# Mutating a nanobody against anaerobic ribonucleoside-triphosphate reductase activating protein

Target, a bacterial protein: MEIGGFQKFSLIDYPGSISAVVFTRGCNFRCPFCHNPELVLPEFYSDILDPEEILGFLEKRIGKLESVTITGGEPTIQKGLIPFMEKLKGMGYTIKLDTNGTKPEIIGRIVEKNLADFIAMDIKAPLESYSRISGVSVDLSAIEKSISIILDSGKKYQFRTTLDPALHTDHMRWEIEGWMAKLNAEHIFQDFVPGKTVEAFSAVSHF

Starting nanobody, numbered sequentially along the chain: QVQLQESGGGLVQAGGSLRLSCAASGNESLINDIGWYRQAPGKEREFVAAILGDGTTGYADSVKGRFTISRDNAKNTVYLQMNSLKPEDTAVYYCASLLDDYWGQGTQVTVSS

Backbone model:
């Protein structure tokens, strides 16, 4: 389990809860608008934190923290994700998992094992534009399968889309709205915030 | 010595208000990251509200819209304003430093119907 960041307390990552945030290092997407270039671009990688030190902190905070949010790059590509989540559940933590949805088999196992209490999944674009917006070739059937698993799970969930005006048209927004409405899915749009992004870091690296 | 002390608890009728105070002594940085917790008889201690060093605040769903947390750095004190109180808010209320092991002694809040 490669952990590239740890936030001891967050009031925004798990709504209604006081949460720690674990940021995994490594992502299988290259979204230009991603605000975590140090978790996505190998040339800018943050240092790996010791998972045992983080688990030790969380063990001492039982009763003060209620939840742990696992996010980052992409947590589902981490071989150690499920064992890490099992340890947190053993401490009595509620877990929120943030994912891009590319690993439906892993998401399915997490749901089956009751390891996530809240799943937030990114919807990057309409399916026909998915690979272009994500910056990589994307298996669209995997995305659709992950959506189905989450909708059928009975877990609290939220689908979310970051809208970048340079990449997402009004028509694409409308397509996503129609898609999520057809599924009767809980979905929100998030506005793009300029600044420290994968695109910005990629631009400066040619110097 | 480093201490957290709660005050402002008491008996109040449903729909009423109370303001709890959490005063820090011995270390002014204790109020930078403070959580309020409560424990009703026979239940586990639960999160109520928190205020972080950057001024960010957060609330449990059961109190959102009714309770407000604030900080007065000059008085080294964190406040919990509790409005529209309900009988289910009856508990011992604790303040705690989020980054270390300090807890207050607790203050009783009793909301009668």
């Amino acid at each position: 389990m490669e952990i590239g960041g740890f936030q001891k307390f967050s009031l925004i990552d798990y709504p209604g809860s006081i949460s720690a945030v674990v940021f995994t290092r490594g992502c299988n997407f290259r979204c230009p608008f991603c605000h975590n270039p140090e978790l996505v671009l190998p040339e800018f990688y943050s240092d790996i934190l010791d998972p045992e030190e983080i688990l030790g902190f969380l063990e001492k905070r039982i009763g003060k923290l209620e939840s742990v949010t696992i996010t980052g790059g992409e947590p589902t590509i981490q071989k150690g994700l499920i064992p890490f989540m099992e340890k947190l559940k053993g401490m009595g933590y509620t877990i929120k998992l943030d994912t891009n949805g590319t690993k439906p088999e892993i998401i399915g196992r997490i749901v089956e094992k009751n390891l996530a209490d809240f799943i937030a999944m990114d919807i990057k674009a309409p399916l026909e534009s998915y690979s272009r917006i994500s910056g990589v070739s994307v298996d669209l059937s995997a995305i659709e399968k992950s959506i189905s698993i989450i909708l059928d799970s009975g877990k609290k969930y939220q689908f979310r889309t970051t809208l970048d005006p340079a990449l997402h048209t009004d028509h694409m927004r409308w397509e996503i709205e129609g898609w999520m409405a057809k599924l009767n899915a809980e979905h929100i749009f998030q506005d793009f915030v300029p600044g420290k992004t994968v695109e910005a870091f990629s631009a400066v690296s040619h110097f | 010595q480093v201490q957290l002390q709660e005050s402002g608890g008491g008996l109040v009728q449903a729909g009423g208000s109370l303001r709890l105070s959490c005063a820090a002594s011995g270390n002014e940085s204790l109020i930078n990251d403070i959580g309020w917790y409560r424990q009703a008889p026979g239940k586990e201690r639960e999160f109520v509200a928190a205020i972080l060093g950057d001024g960010t605040t957060g609330y449990a769903d059961s109190v959102k819209g009714r309770f407000t947390i604030s900080r007065d750095n000059a008085k080294n004190t964190v406040y919990l304003q509790m409005n529209s109180l309900k009988p289910e808010d009856t508990a011992v209320y604790y303040c705690a430093s989020l980054l270390d092991d300090y807890w207050g002694q607790g203050t009783q809040v009793t909301v009668s119907s």

All structures and effects on binding here were computed, not measured.

## The CDR2 edge and CDR1

Trial 1 made p.Thr56Ile in CDR2, where the threonine packed against the target's Leu11. Predicted affinity was similar to that of the template (the best design so far, here the starting nanobody). Isoleucine touched the same leucine, so replacing a hydroxyl with extra hydrocarbon apparently added little.

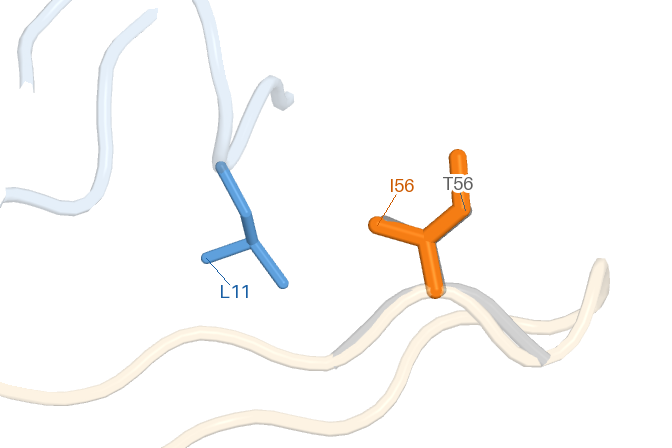
The p.Thr56Ile mutation beside target Leu11, with the old side chain gray, the new one orange and target residues blue. These views use one predicted model apiece and draw its polar contacts as dashes; the text counts only contacts that most of the models share.

Trial 2 replaced the same threonine with an aromatic residue, p.Thr56Phe. The modelled complex appeared less stable than the template's. Phenylalanine reached the target's Ile12 as well as Leu11, but the rigid ring may have fitted this edge awkwardly.

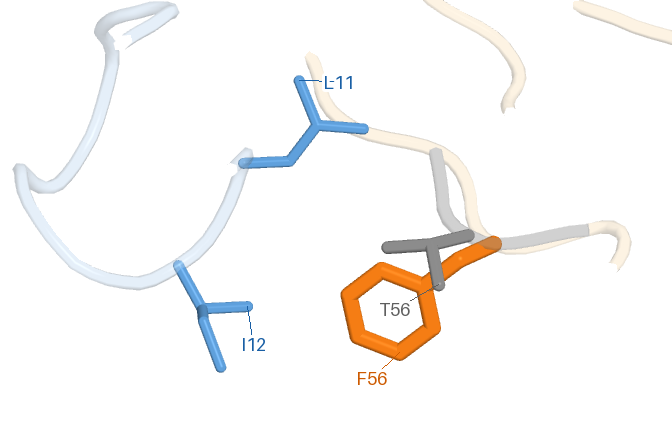
The p.Thr56Phe mutation with target Leu11 and Ile12.

Trial 3 tested p.Asp33Asn in CDR1, where the aspartate had no steady target contact. The binder was predicted to attach as firmly as before. The neutral asparagine packed against the target's Phe9, evidently to little effect, and the starting design remained the template.

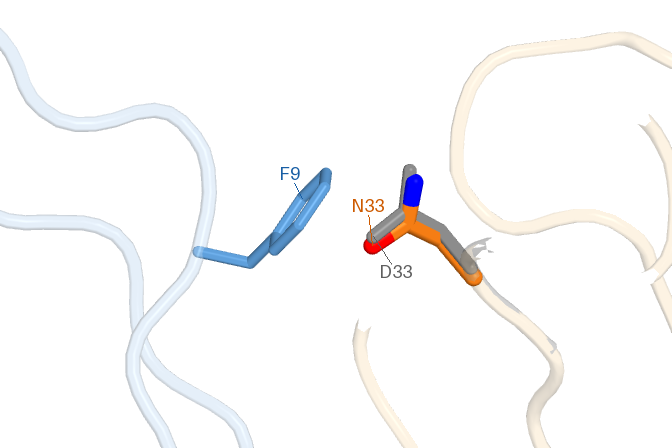
The p.Asp33Asn mutation near target Phe9.

## CDR3 and position 58

Trial 4 combined p.Gly58Leu/p.Tyr59Leu/p.Leu98Pro. In CDR2, Gly58 grazed the target's Leu11 and Tyr59 its Gly16. In CDR3, Leu98 packed against target Phe9 and Ile18 and made a backbone hydrogen bond to Arg61. The computed verdict was sharply reduced binding, and no reliable pose emerged. Proline restricts the backbone and leucine needs far more room than glycine, but the trial could not separate these possible causes.

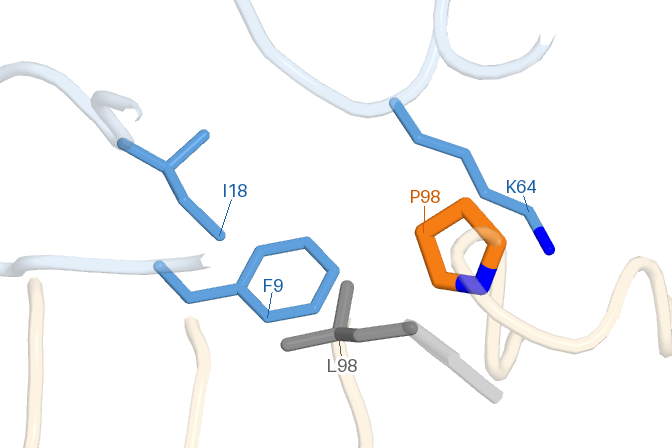
The p.Leu98Pro mutation, laid onto the template's pose, with target Phe9, Ile18 and Lys64.

Trial 5 stayed within CDR3, with p.Leu98Met/p.Asp100Glu/p.Tyr102Met. Leu98 lay against target Phe9 and Ile18, Asp100 made a backbone hydrogen bond to target Lys64, and Tyr102 brushed that lysine. The mutant was expected to bind less avidly than the template. Positions 100 and 102 kept their contacts, while Met98 added packing on Lys64 but lacked the bond to Arg61. That loss may have mattered, though no mutation was tested alone.

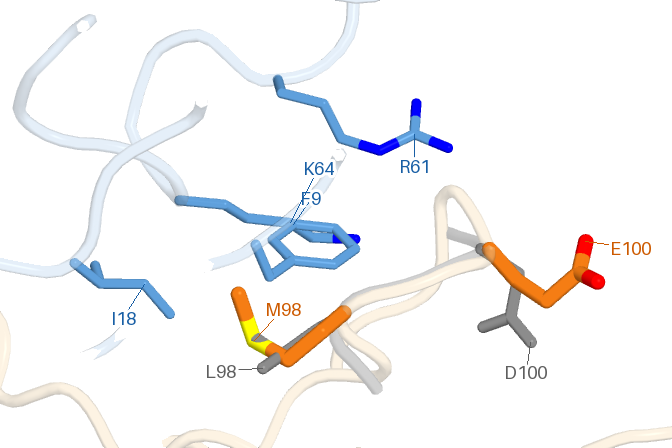
The p.Leu98Met/p.Asp100Glu mutations with target Phe9, Ile18, Arg61 and Lys64.

Trial 6 introduced p.Asp33Asn/p.Leu99Tyr/p.Asp100Glu. Asp33 had no steady partner, Leu99 packed on target Phe9 and bonded through its backbone to Arg61, and Asp100 made its backbone bond to target Lys64. In the prediction, this variant seemed to bind more strongly, and it became the template.

Tyr99 kept the leucine's contacts and also reached target Lys8, Glu100 preserved the Lys64 bond, and Asn33 had no steady contact. The binder's framework Phe47 gained packing on target Ser17. Broader packing may have helped, but the gain belonged to the three mutations together.

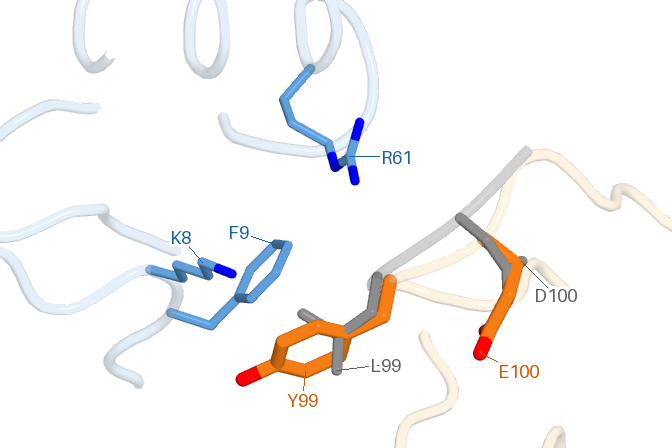
The p.Leu99Tyr/p.Asp100Glu mutations with target Lys8, Phe9 and Arg61.

Trial 7 made p.Ser97Ala, at a CDR3 residue whose backbone hydrogen-bonded to target Lys64. Computed affinity was about level with the template's. Alanine kept the bond, which probably explained why the hydroxyl was dispensable. The template retained serine.

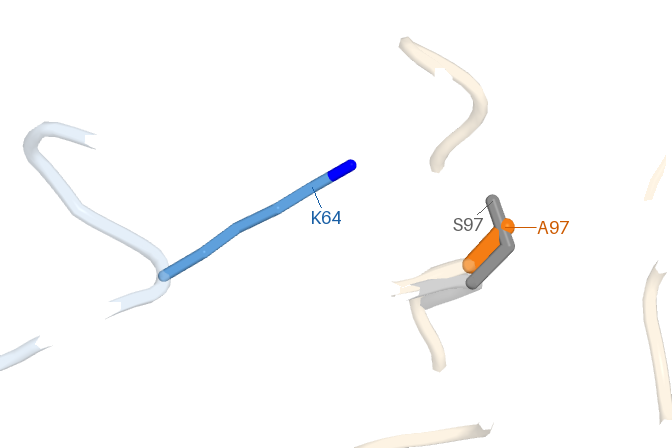
The p.Ser97Ala mutation beside target Lys64.

Trial 8 combined p.Gly58Leu/p.Tyr99Ser/p.Tyr102Phe. Gly58 and Tyr102 lightly touched the target's Leu11 and Lys64, respectively, while Tyr99 contacted its Lys8, Phe9 and Arg61. The modelled complex appeared far less stable, and the binder could not be placed with confidence. Leu58, shared with trial 4, was a suspect, although it again had company.

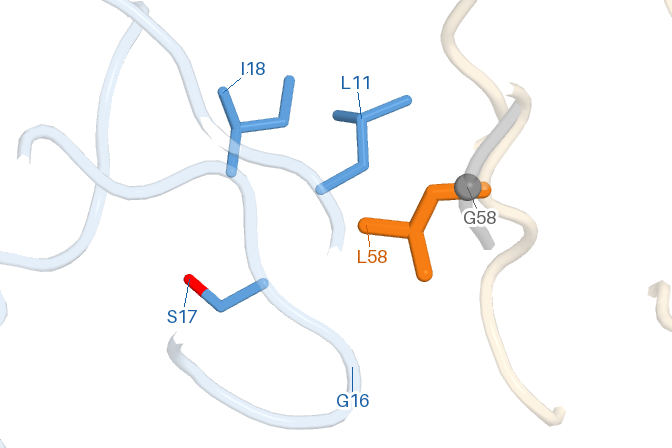
The p.Gly58Leu mutation with target Leu11, Gly16, Ser17 and Ile18.

Trial 9 tested p.Tyr99Val, replacing the ring that lay against target Lys8 and Phe9. The binder was predicted to attach less firmly. Valine kept the Phe9 packing and the backbone bond to Arg61 but no longer reached Lys8. It may have given up the ring's surface without offering a polar interaction in exchange.

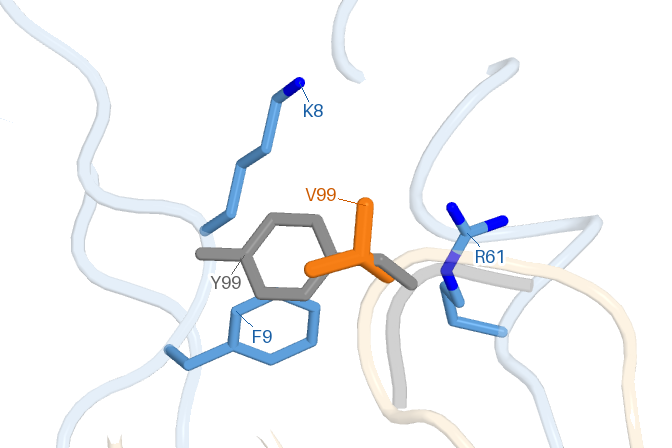
The p.Tyr99Val mutation with target Lys8, Phe9 and Arg61.

Trial 10 made p.Gly58Ile alone, at the glycine skimming target Leu11. The predicted verdict was greatly reduced binding, with no dependable pose. One bulky side chain here was therefore enough to upset the model, perhaps by crowding the target or straining the binder's backbone. This strengthened the suspicion about Leu58 in trials 4 and 8.

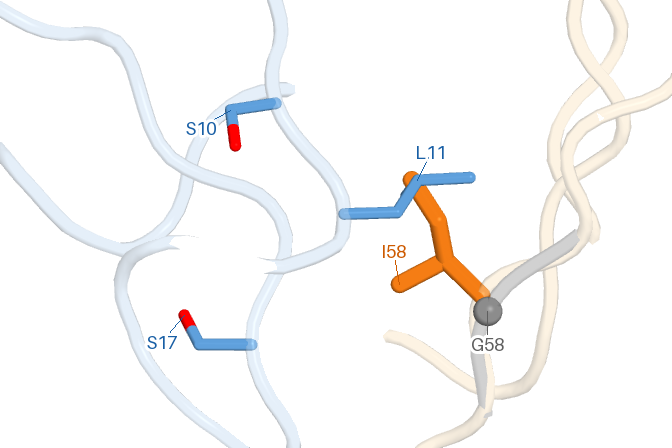
The p.Gly58Ile mutation, laid onto the template's pose, with target Ser10, Leu11 and Ser17.

Trial 11 made p.Tyr99Asp, again replacing the ring on target Lys8 and Phe9. The mutant was expected to bind more avidly than the template, and it took over that role.

Aspartate gave up the ring's packing and kept only the backbone bond to Arg61. The binder's Asn33 and Leu52 now packed on Phe9, while its Phe47 lost a backbone hydrogen bond to target Glu66. A negative charge may have suited the nearby Lys8 and Arg61, an advantage valine could not offer. No salt bridge was seen, however, so the contacts explained the gain only in part.

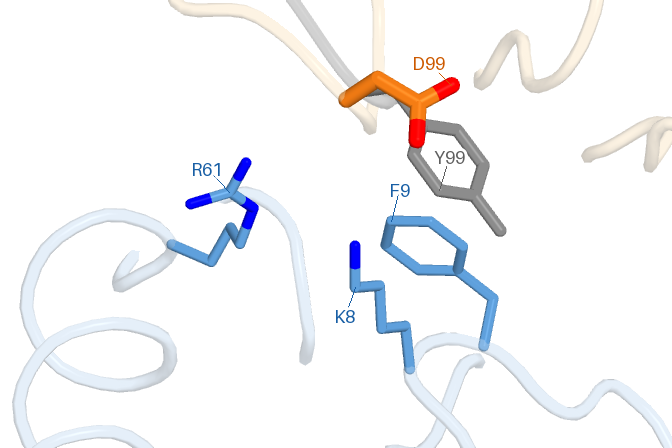
The p.Tyr99Asp mutation with target Lys8, Phe9 and Arg61.

Trial 12 tested p.Leu98Thr, at the leucine resting on target Phe9 and Ile18 and bonded to Arg61. The modelled variant seemed to bind much less strongly. Threonine still touched both hydrophobic residues, but the Arg61 bond disappeared, and the return of the bond from binder Phe47 to target Glu66 did not compensate. A shorter, more polar side chain probably filled the space poorly and let the loop shift.

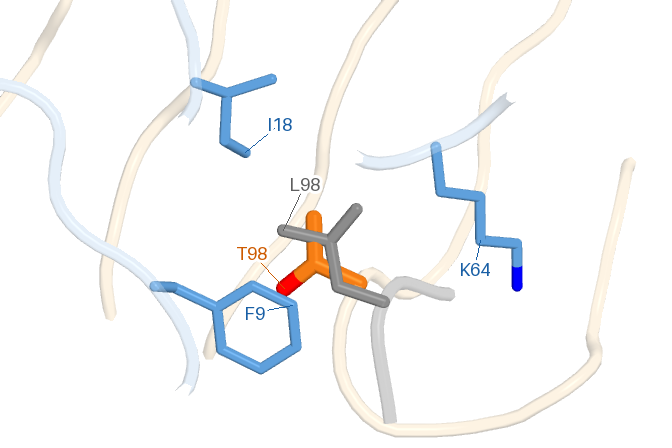
The p.Leu98Thr mutation with target Phe9, Ile18 and Lys64.

## CDR2 against the target's Phe9 and Leu11

Trial 13 combined p.Leu52Gly/p.Gly58Ala/p.Asp101Leu. CDR2's Leu52 packed on target Phe9 and Leu11, Gly58 grazed Leu11, and CDR3's Asp101 brushed target Lys64. Predicted affinity was much lower than the template's.

Gly52 and Ala58 made only glancing contact with Leu11, and the binder's Leu98 lost its bond to target Arg61. New packing appeared between binder Leu101 and target Arg61, binder Phe47 and target Gly16, and binder Ala50 and target Ile18. Removing Leu52's side chain plausibly left a hydrophobic gap, but the other mutations could have contributed.

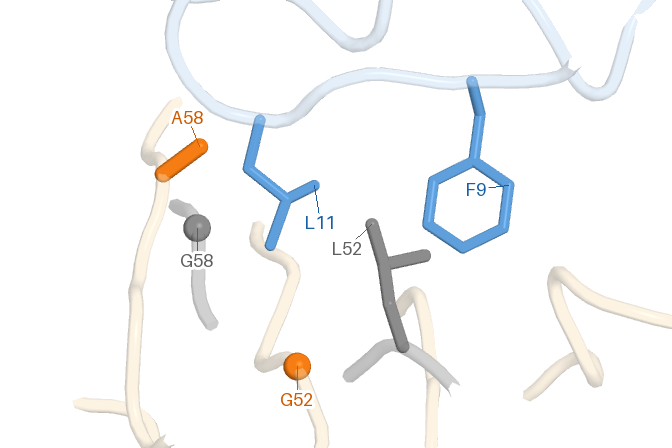
The p.Leu52Gly/p.Gly58Ala mutations with target Phe9 and Leu11.

Trial 14 made p.Thr56Leu, where the threonine by now only skimmed target Leu11. The computed complex appeared as stable as the template's, so threonine stayed. Leucine lightly touched Leu11 and Ile12. Like isoleucine earlier, it was probably too peripheral to add much.

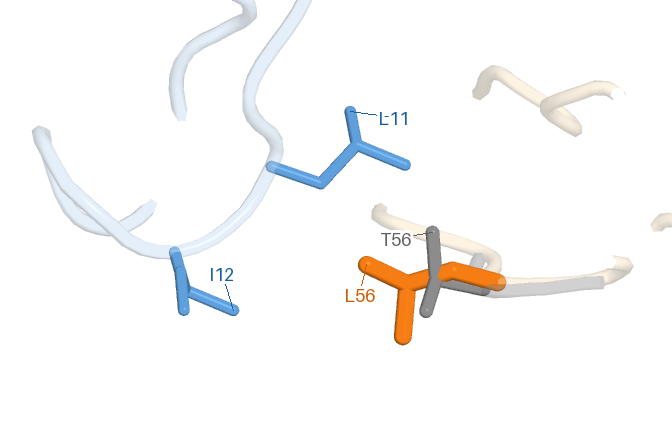
The p.Thr56Leu mutation with target Leu11 and Ile12.

Trial 15 introduced p.Leu52Arg/p.Gly58Arg/p.Ser97Ala. Leu52 covered target Phe9 and Leu11, Gly58 sat just against Leu11, and Ser97 made its backbone bond to target Lys64. The binder was predicted to attach far less firmly, and no convincing pose was found. Ala97 had been tolerated in an earlier template, which pointed toward the arginines, particularly another large residue at position 58.

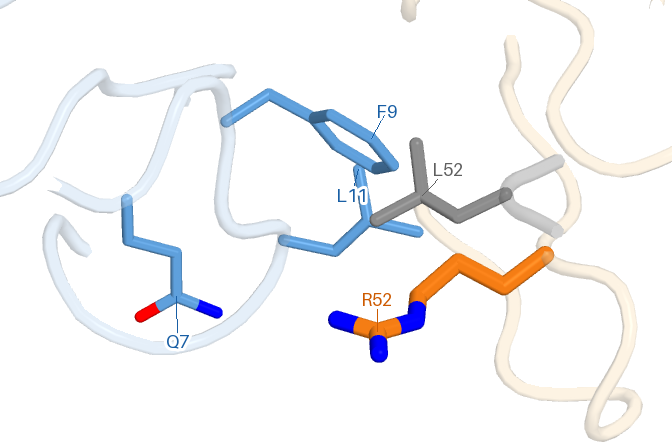
The p.Leu52Arg mutation with target Gln7, Phe9 and Leu11.

Trial 16 isolated p.Leu52Arg, replacing the leucine on target Phe9 and Leu11. The computed verdict was reduced binding, though less drastically than in trial 15. Arginine still packed on both residues, and binder Phe47 regained its bond to target Glu66. The charged tip probably suited this hydrophobic patch less well than leucine did.

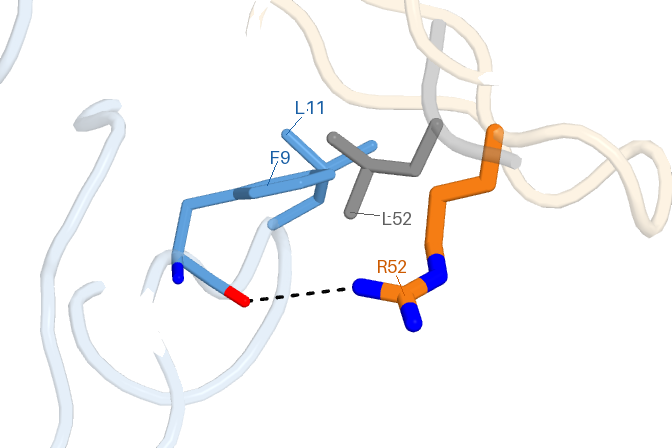
The p.Leu52Arg mutation with target Phe9 and Leu11.

## The whole interface

The best design came from trial 11 and differed from the start by p.Asp33Asn/p.Leu99Asp/p.Asp100Glu. It was predicted to bind far better than the starting nanobody, with moderate confidence in the modelled interface.

Final sequence: QVQLQESGGGLVQAGGSLRLSCAASGNESLINNIGWYRQAPGKEREFVAAILGDGTTGYADSVKGRFTISRDNAKNTVYLQMNSLKPEDTAVYYCASLDEDYWGQGTQVTVSS

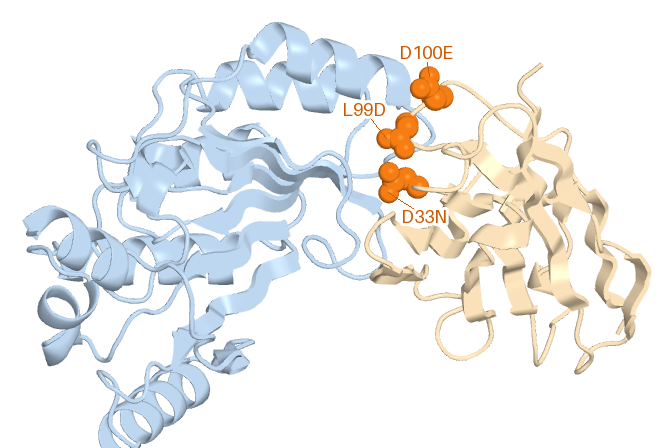
The final complex, with the target pale blue, the binder pale orange and side chains that differ from the start as orange spheres.

The predictions favored hydrophobic cover for the target's Phe9, Leu11 and Ile18, supplied by the binder's Leu52 and Leu98 with help from Ala50 and Phe47. They also favored a CDR3 whose backbone bonded to target Arg61 through positions 98 and 99, and to Lys64 through positions 97 and 100. The binder's Tyr37 and Trp103 packed on that lysine, with Tyr37 also bonding to its backbone, but these two, Ala50 and Phe47 were never varied.

Among the binder's other positions, 99 did best with aspartate and 58 with glycine. Position 97 accepted serine or alanine, and 56 accepted threonine, isoleucine or leucine. Asn33 and Glu100 were carried forward without evidence of individual benefit.

The predictions argued against bulk at 58, arginine at 52, threonine at 98, valine at 99 and phenylalanine at 56. Extra contacts alone were a poor guide, especially when Leu98's bond to the target's Arg61 was lost.